# Side-chain edits to a minibinder against a bacterial nuclear transport factor 2 family protein

Target, a bacterial nuclear transport factor 2 family protein: MDLRELEAIKRLKYQYLRCLDQKRWEEIATCFTEDATCSYSGGRYAFSGRAAIVDFLRKAMGAPSFHSSHRVHHPEIDFTSPTSAVGVWALEDVVIETRAQITIRGAAWYRDEYVKQDGVWRIRSTGYERTYEEHESRKDRPGLRLTASAWEKVD

Starting binder, 93 residues: SEDAEELKKLAKELEKLIKKLKKAIEASGDDVDEKLHLIFEIGDKDGDGDLELRVEIFFSEEDEDDYSDEENELIDQIIDVKHKLMRVQARMR

The predicted pose of the binder on its target:
Amino acid sequence: MDLRELEAIKRLKYQYLRCLDQKRWEEIATCFTEDATCSYSGGRYAFSGRAAIVDFLRKAMGAPSFHSSHRVHHPEIDFTSPTSAVGVWALEDVVIETRAQITIRGAAWYRDEYVKQDGVWRIRSTGYERTYEEHESRKDRPGLRLTASAWEKVD
Amino acid sequence: SEDAEELKKLAKELEKLIKKLKKAIEASGDDVDEKLHLIFEIGDKDGDGDLELRVEIFFSEEDEDDYSDEENELIDQIIDVKHKLMRVQARMR
Repeated sequence: MDLRELEAIKRLKYQYLRCLDQKRWEEIATCFTEDATCSYSGGRYAFSGRAAIVDFLRKAMGAPSFHSSHRVHHPEIDFTSPTSAVGVWALEDVVIETRAQITIRGAAWYRDEYVKQDGVWRIRSTGYERTYEEHESRKDRPGLRLTASAWEKVD
Repeated sequence: SEDAEELKKLAKELEKLIKKLKKAIEASGDDVDEKLHLIFEIGDKDGDGDLELRVEIFFSEEDEDDYSDEENELIDQIIDVKHKLMRVQARMR
């Protein structure tokens, strides 16, 4: 096992998740192969093609009222050839939607496929299934305030 | 039960509001999928006879200023009904 290639795949996944949370839609496109596929929320959102995936992510997560934090842990990454690999990642995430006044927390497992193209690792396939997901009304917690946001003015 | 009837009533109200919002967006010449991501699912997930509702509303890259007054009013009503629904679901568990 080549540890440099392993770390490169980890960096790719971290970049993908950072771009999600930072709303970097042009940069996130570079994480995918052109023919990539996704299957989010157990297949509820499934798309084929890099452009379709990025378009979905931008529309679903791009609003200034949408705030997310995606954290992944303890990956199991297996090389299937010198230029291909699969990965399983634990996900823990938080979403705060300030217009809808909802906090969503949950855990899931990503199952990814990676390929190396012209010396660069990219996501060929990504998707996750939830272990659990909780929705909480922010309206029912009058002492809860969002006091900082990168995307919108807060009171 | 009273909670089960309230849940059914709120679900019907929500469905009507969602239809109105989609029509308003289309009447403005906009694509619904460009402005909203909506999940509205009713099911008996555990097979135990209890209805489970999943309602999620997310706004595409737009903010309040990018929706018409009619659209914003409908969105606010949908959010209000969703929170009432969440309270009923919490009581039933």

The site spanned target strands bearing R44, Y45, E97, I102 and the stretch from E133 to S137, helical segments bearing R58, K59, K139 and D140, and loops around A63 and R99. The binder met it with two strands, nearby loops and its second helix. No binding was measured; all structures and outcomes were predicted computationally.

Each round applied its edits to the best design so far. Target residues are labelled as such below, and all others belong to the binder.

Round 1. F58Y+R87Y changed F58, which lay on the second strand against target F66, E97 and I104, and R87, which formed a salt bridge from the second helix to target D140. In the model, the pair seemed unfavorable to binding and was dropped. Y58 rested on target A60 and F66, Y87 found no lasting partner, and K82 and H83 lost their packing on target I102. Removing the charge opposite target D140 may have loosened this end of the helix.

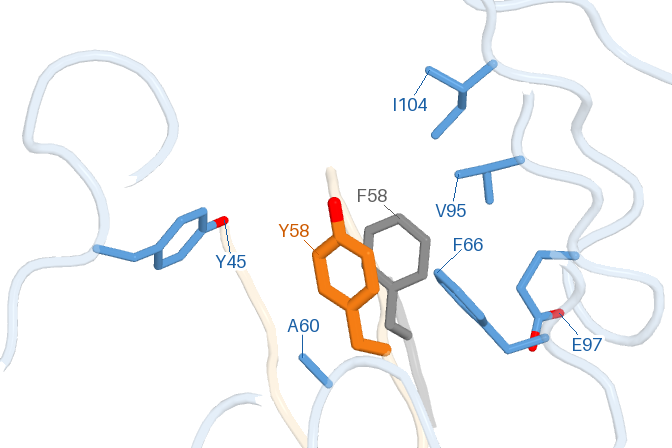
F58Y is shown with target Y45, A60, F66, V95, E97 and I104, with the old side chain gray, the new one orange and target residues blue. Only one of the repeated predictions is pictured each time, with dashes for its possible hydrogen bonds; some don't hold up in repeat predictions, and the text doesn't count them.

Round 2. E56D+Y67F shortened a second-strand acid that touched target H135 and sat near the like-charged target E133, and altered a loop residue that grazed target R99. Carrying these edits, the binder formed a stronger predicted interaction than the starting design, and both were kept. D56 hydrogen-bonded to target H135, F67 remained peripheral, and H37 shifted from target F56 to target Y45. The shorter acid plausibly eased repulsion, although its effect was not separated from that of Y67F.

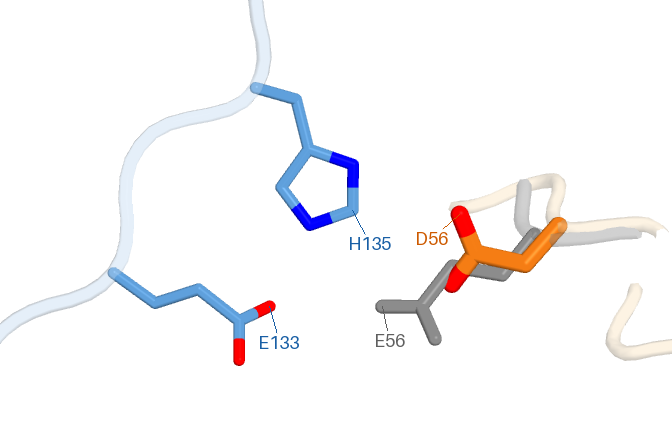
E56D is shown with target E133 and H135.

Round 3. F59L+E64W altered the loop after the second strand. F59 lay against target E97 and R99 and shared a backbone hydrogen bond with target A63, while E64 formed a salt bridge with target R99. Incorporating the edits reduced predicted affinity, and they were discarded. L59 only brushed the target, W64 touched target R99 without pairing with its charge, and F58 left target F66 and E97. Either lost aromatic packing or the lost charge could account for the decline.

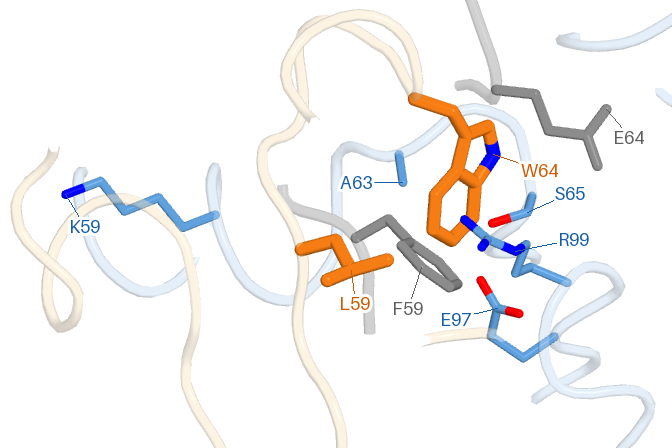
F59L+E64W is shown with target K59, A63, S65, E97 and R99.

Round 4. E41F+E64D replaced glutamates that formed salt bridges, E41 on the first strand with target R44 and loop residue E64 with target R99. Computed affinity was diminished versus the best design so far, which stayed unchanged. Neither new residue held a steady contact, and the bond from D56 to target H135 disappeared. Phenylalanine cannot offset an arginine's charge, and aspartate was probably too short to reach its partner.

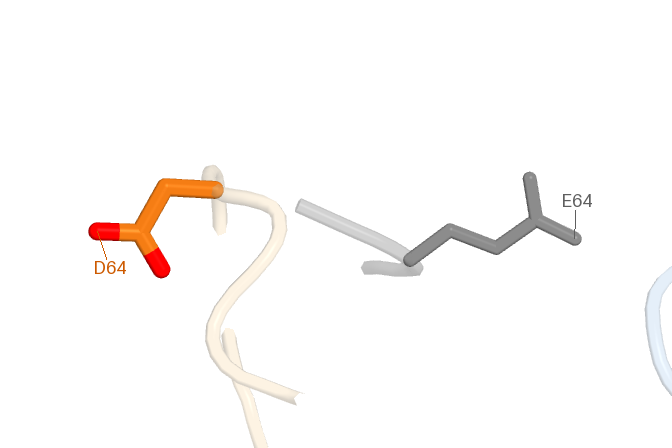
E64D is shown with the old binder laid onto the new pose and no target residue close enough to draw.

Round 5. F58Y+R87K revisited F58, then against target F66 and E97, and R87, still paired with target D140. Swapping in these residues left an about equally good binder in the prediction, and they were not adopted. Y58 kept the packing and K87 the salt bridge, while S60 gained a backbone bond to target A63 and D56 lost its bond to target H135. Since round 1 also included F58Y, its decline more likely came from R87Y, though the two backgrounds differed.

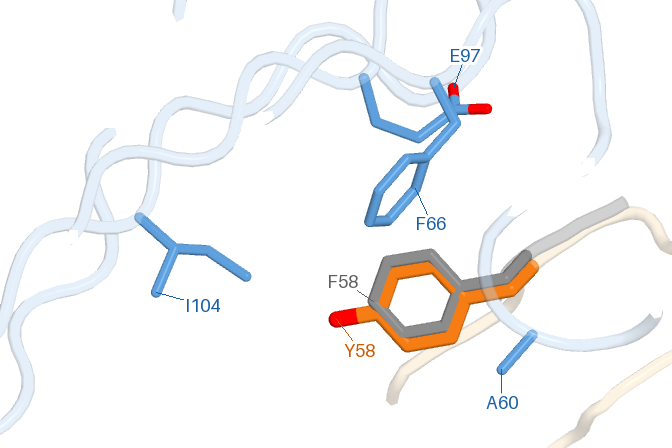
F58Y is shown with target A60, F66, E97 and I104.

Round 6. L38I+S60G changed a first-strand residue with no lasting target contact and a loop serine that touched target K59 and hydrogen-bonded to its backbone. The pair appeared favorable to modelled binding and was carried forward. G60 made backbone-to-backbone hydrogen bonds with target K59 and A63, while I38 stayed out of contact. F58 moved from target F66 onto target Y45 and A60, R54 settled against target R44, and D56 released target H135. Glycine's small size and flexibility may have let the backbones fit together more closely.

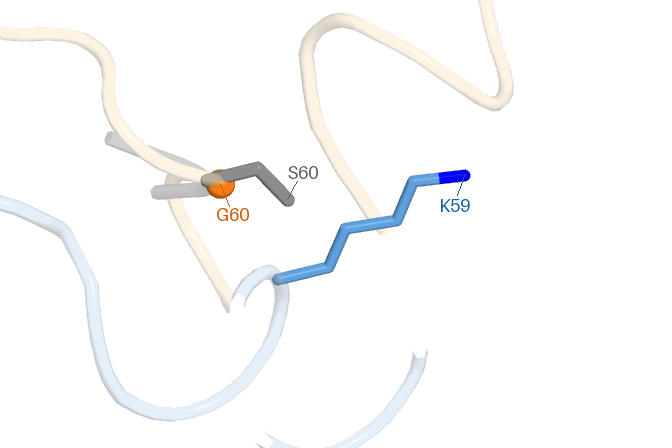
S60G is shown with target K59.

Round 7. F59L+N72Y+D76W changed residues surrounding target R99. F59 lay against it and target E97, while N72 and D76 on the second helix gave it a hydrogen bond and a salt bridge, respectively. Incorporating the edits greatly reduced predicted affinity, and they were rejected. The binder could not be placed reliably, so no new contacts could be read. Bulky rings in place of the arginine's polar partners probably disrupted its surroundings, but no single edit could be blamed.

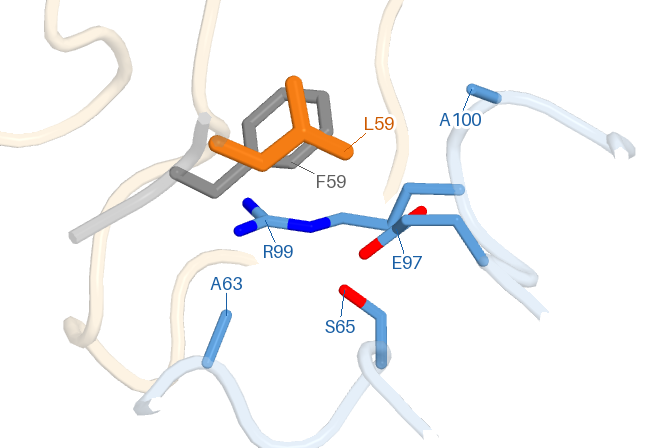
F59L is shown with target A63, S65, E97, R99 and A100.

Round 8. E41Y+F67V replaced the acid paired with target R44 and the loop ring that grazed target R99. Predicted affinity fell below that of the best design so far, and the edits were dropped. Neither new side chain engaged the target, G60 lost its backbone bonds, and D63 left target P64. New contacts from D56 to target Y45 and from F59 to target A100 apparently did not make up for the missing salt bridge and loop contacts.

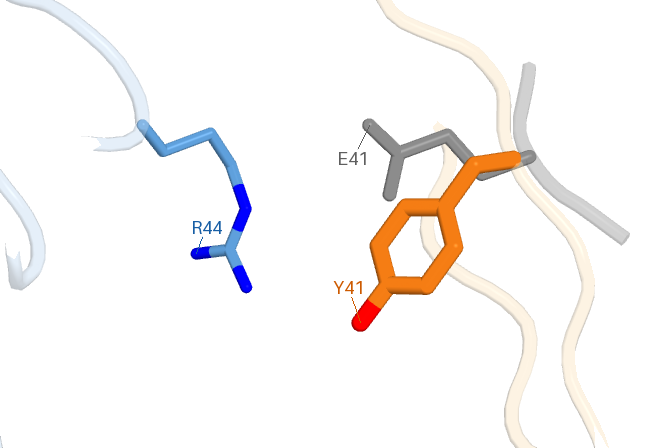
E41Y is shown with target R44.

Round 9. E41K+E64D+D80E altered E41, paired with target R44, E64, resting on target R99, and D80, which formed a salt bridge from the second helix to target K139. Swapping them in left a weaker predicted binder, which was not kept. K41 had no stable contact, and D64 and E80 only skimmed their former partners, although D56 bonded to target Y45. The charge reversal probably hurt, and the other edits suggested that keeping a charge need not keep a contact when length changes.

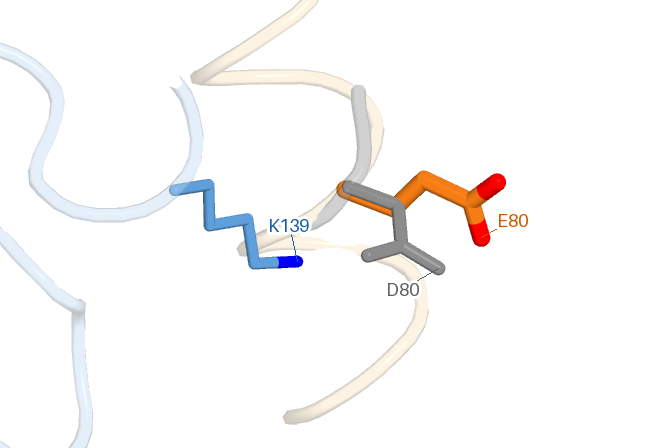
D80E is shown with target K139.

Round 10. D33N+E41Y+F59L+E64M changed a loop aspartate that brushed target K59, the acid paired with target R44, and loop residues lying on target R99, of which F59 also touched target E97. The combination seemed unfavorable to computed binding and was set aside. N33 gained a backbone hydrogen bond to target K59, and D56 and N72 gained bonds to target Y45 and R99, respectively. L59 and M64 still touched target R99, but the contact with target E97 and the bridge to target R44 were gone. These losses likely outweighed the gains.

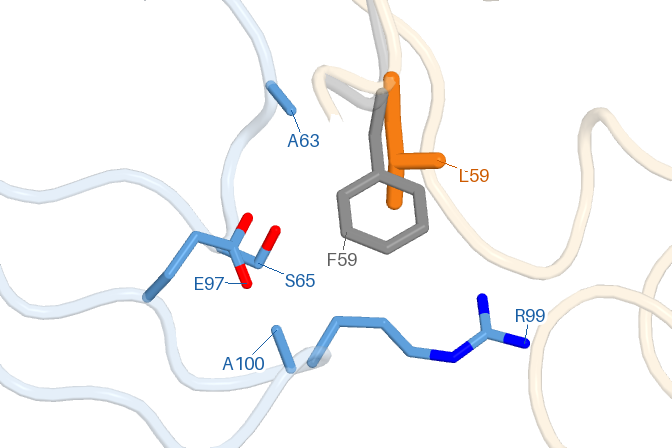
F59L is shown with target A63, S65, E97, R99 and A100.

Round 11. D33S+F58L+K82R+R87K changed D33, marginally touching target K59, F58, lying on target Y45 and A60, and the helix residues K82 and R87, which met target I102 and D140, respectively. Carrying these edits, the binder formed a weaker modelled interaction, and they were discarded. S33, R82 and K87 reproduced the earlier contacts, whereas L58 kept target A60 but lost target Y45. Loss of the aromatic ring was thus the most visible explanation, though it was not tested alone.

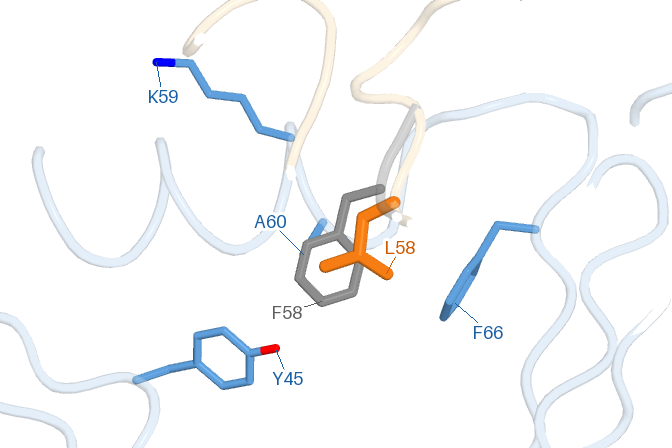
F58L is shown with target Y45, K59, A60 and F66.

Round 12. E41R+D56L replaced the acid paired with target R44 and the aspartate then lightly touching target Y45 and H135. Incorporating the pair lowered expected affinity, and it was not retained. L56 lay against target H135, but R41 put a positive charge beside target R44. R54 lost its packing on that arginine, and F58 traded target Y45 for target F66. Turning attraction into repulsion was a likely cause, consistent with the decline in every earlier round that removed E41.

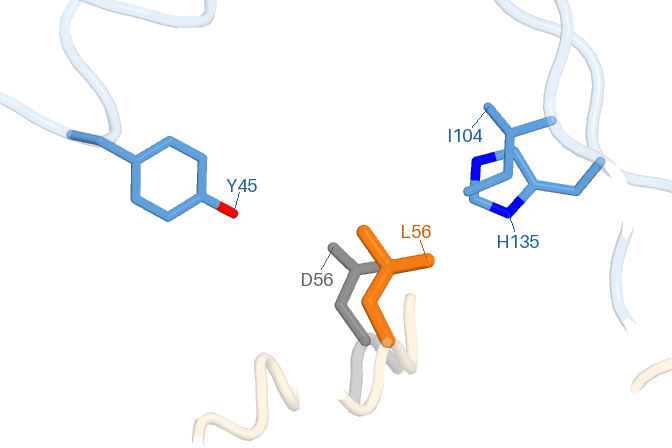
D56L is shown with target Y45, I104 and H135.

Round 13. I39N+I42V+L51M changed I39, on the first strand against target Y45, along with a strand and a loop residue that made no steady target contact. Predicted affinity improved over the best design so far, and all three edits were kept. N39 both touched and hydrogen-bonded to target Y45, while V42 and M51 remained out of contact. D56 also bonded to that tyrosine, E41 added packing on target R44, and F58 reached target F56. An amide may suit the tyrosine's hydroxyl better than a hydrocarbon does, although the other edits could have acted indirectly.

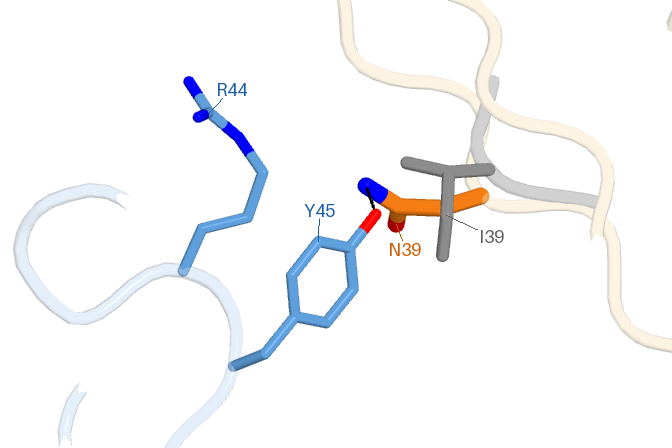
I39N is shown with target R44 and Y45.

Round 14. E15L+H37Q+D63S+R93Q changed the first helix, first strand, a loop and the C terminus. Of the old residues, only D63 then had a steady contact, with target P64. Swapping in this set left a stronger predicted binder, which was carried forward. S63 still rested on target P64, Q37 grazed target K59, and L15 and Q93 had no lasting partners. The contacts did not explain the gain.

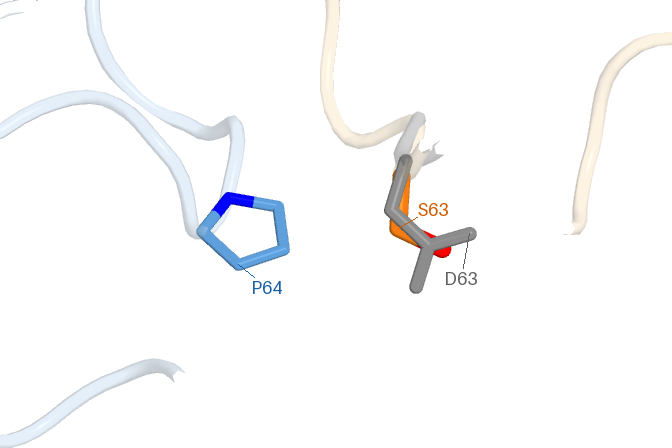
D63S is shown with target P64.

Round 15. E62A+K82L changed a loop glutamate that skimmed target A63 and P64 and the helix lysine lying on target I102. The pair seemed largely inconsequential for predicted binding and was not adopted. A62 remained marginal, and L82 kept the contact with target I102. Position 82 probably contributed through its hydrocarbon portion, which leucine could also supply.

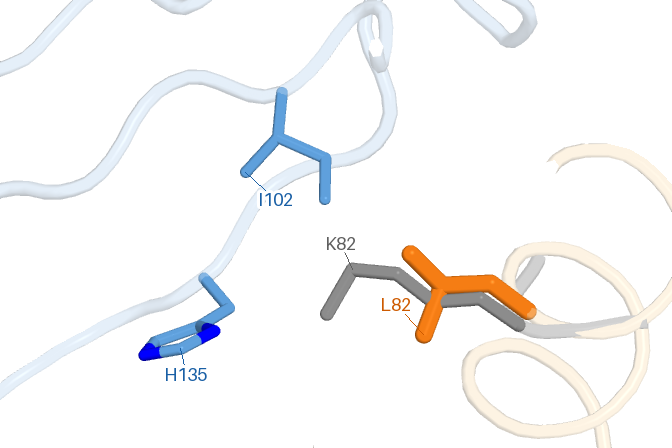
K82L is shown with target I102 and H135.

Round 16. D46N+E62A neutralized two loop acids, D46 having no stable target contact and E62 only brushing target A63 and P64. Carrying these edits, the binder roughly matched the best design so far in predicted strength, and they were not kept. Contacts were unchanged, suggesting that these peripheral charges mattered little.

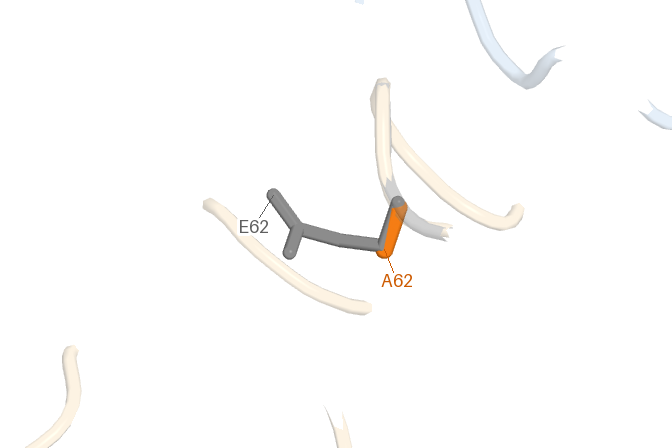
E62A is shown with no target residue close enough to draw.

The best design overall came from round 14 and carried E15L+H37Q+L38I+I39N+I42V+L51M+E56D+S60G+D63S+Y67F+R93Q. It was predicted to bind far better than the starting design, and its interface was modelled with confidence.

Final binder: SEDAEELKKLAKELLKLIKKLKKAIEASGDDVDEKLQINFEVGDKDGDGDMELRVDIFFGEESEDDFSDEENELIDQIIDVKHKLMRVQARMQ

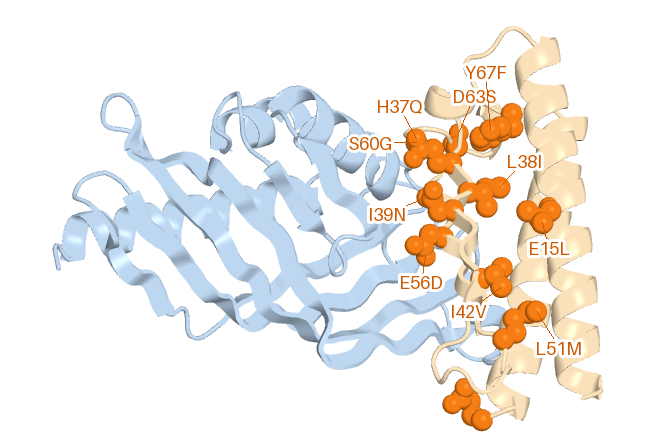
The whole final complex is shown with the target pale blue, the binder pale orange and side chains that differ from the start as orange spheres.

Because edits always came in groups, the preferences at single positions remained inferences. On the strands, the predictions favored glutamate at 41 opposite target R44, short polar residues at 39 and 56 near target Y45, and an aromatic ring at 58. In the following loop they favored phenylalanine at 59 against target E97 and R99, and glycine at 60 for backbone pairing with target K59 and A63.

Around target R99, the favored designs kept polar partners in E64, N72 and D76 and hydrophobic ones in I75 and I79. Further along the helix, either lysine or leucine served at 82, and either arginine or lysine at 87 paired with target D140. H83 and M86 covered the region around target I102 and S137, R54 paired with target E133, and E34 and E61 with target R58, but none of these was varied.

The predictions argued against removing or reversing the charge at 41, trimming the rings at 58 or 59 to leucine, shortening or neutralizing E64, and placing bulky aromatics at 72, 76 or 87. Overall, they favored a binder that met the target's charges with opposite charges of sufficient reach, arranged around aromatic packing and a closely fitting loop backbone.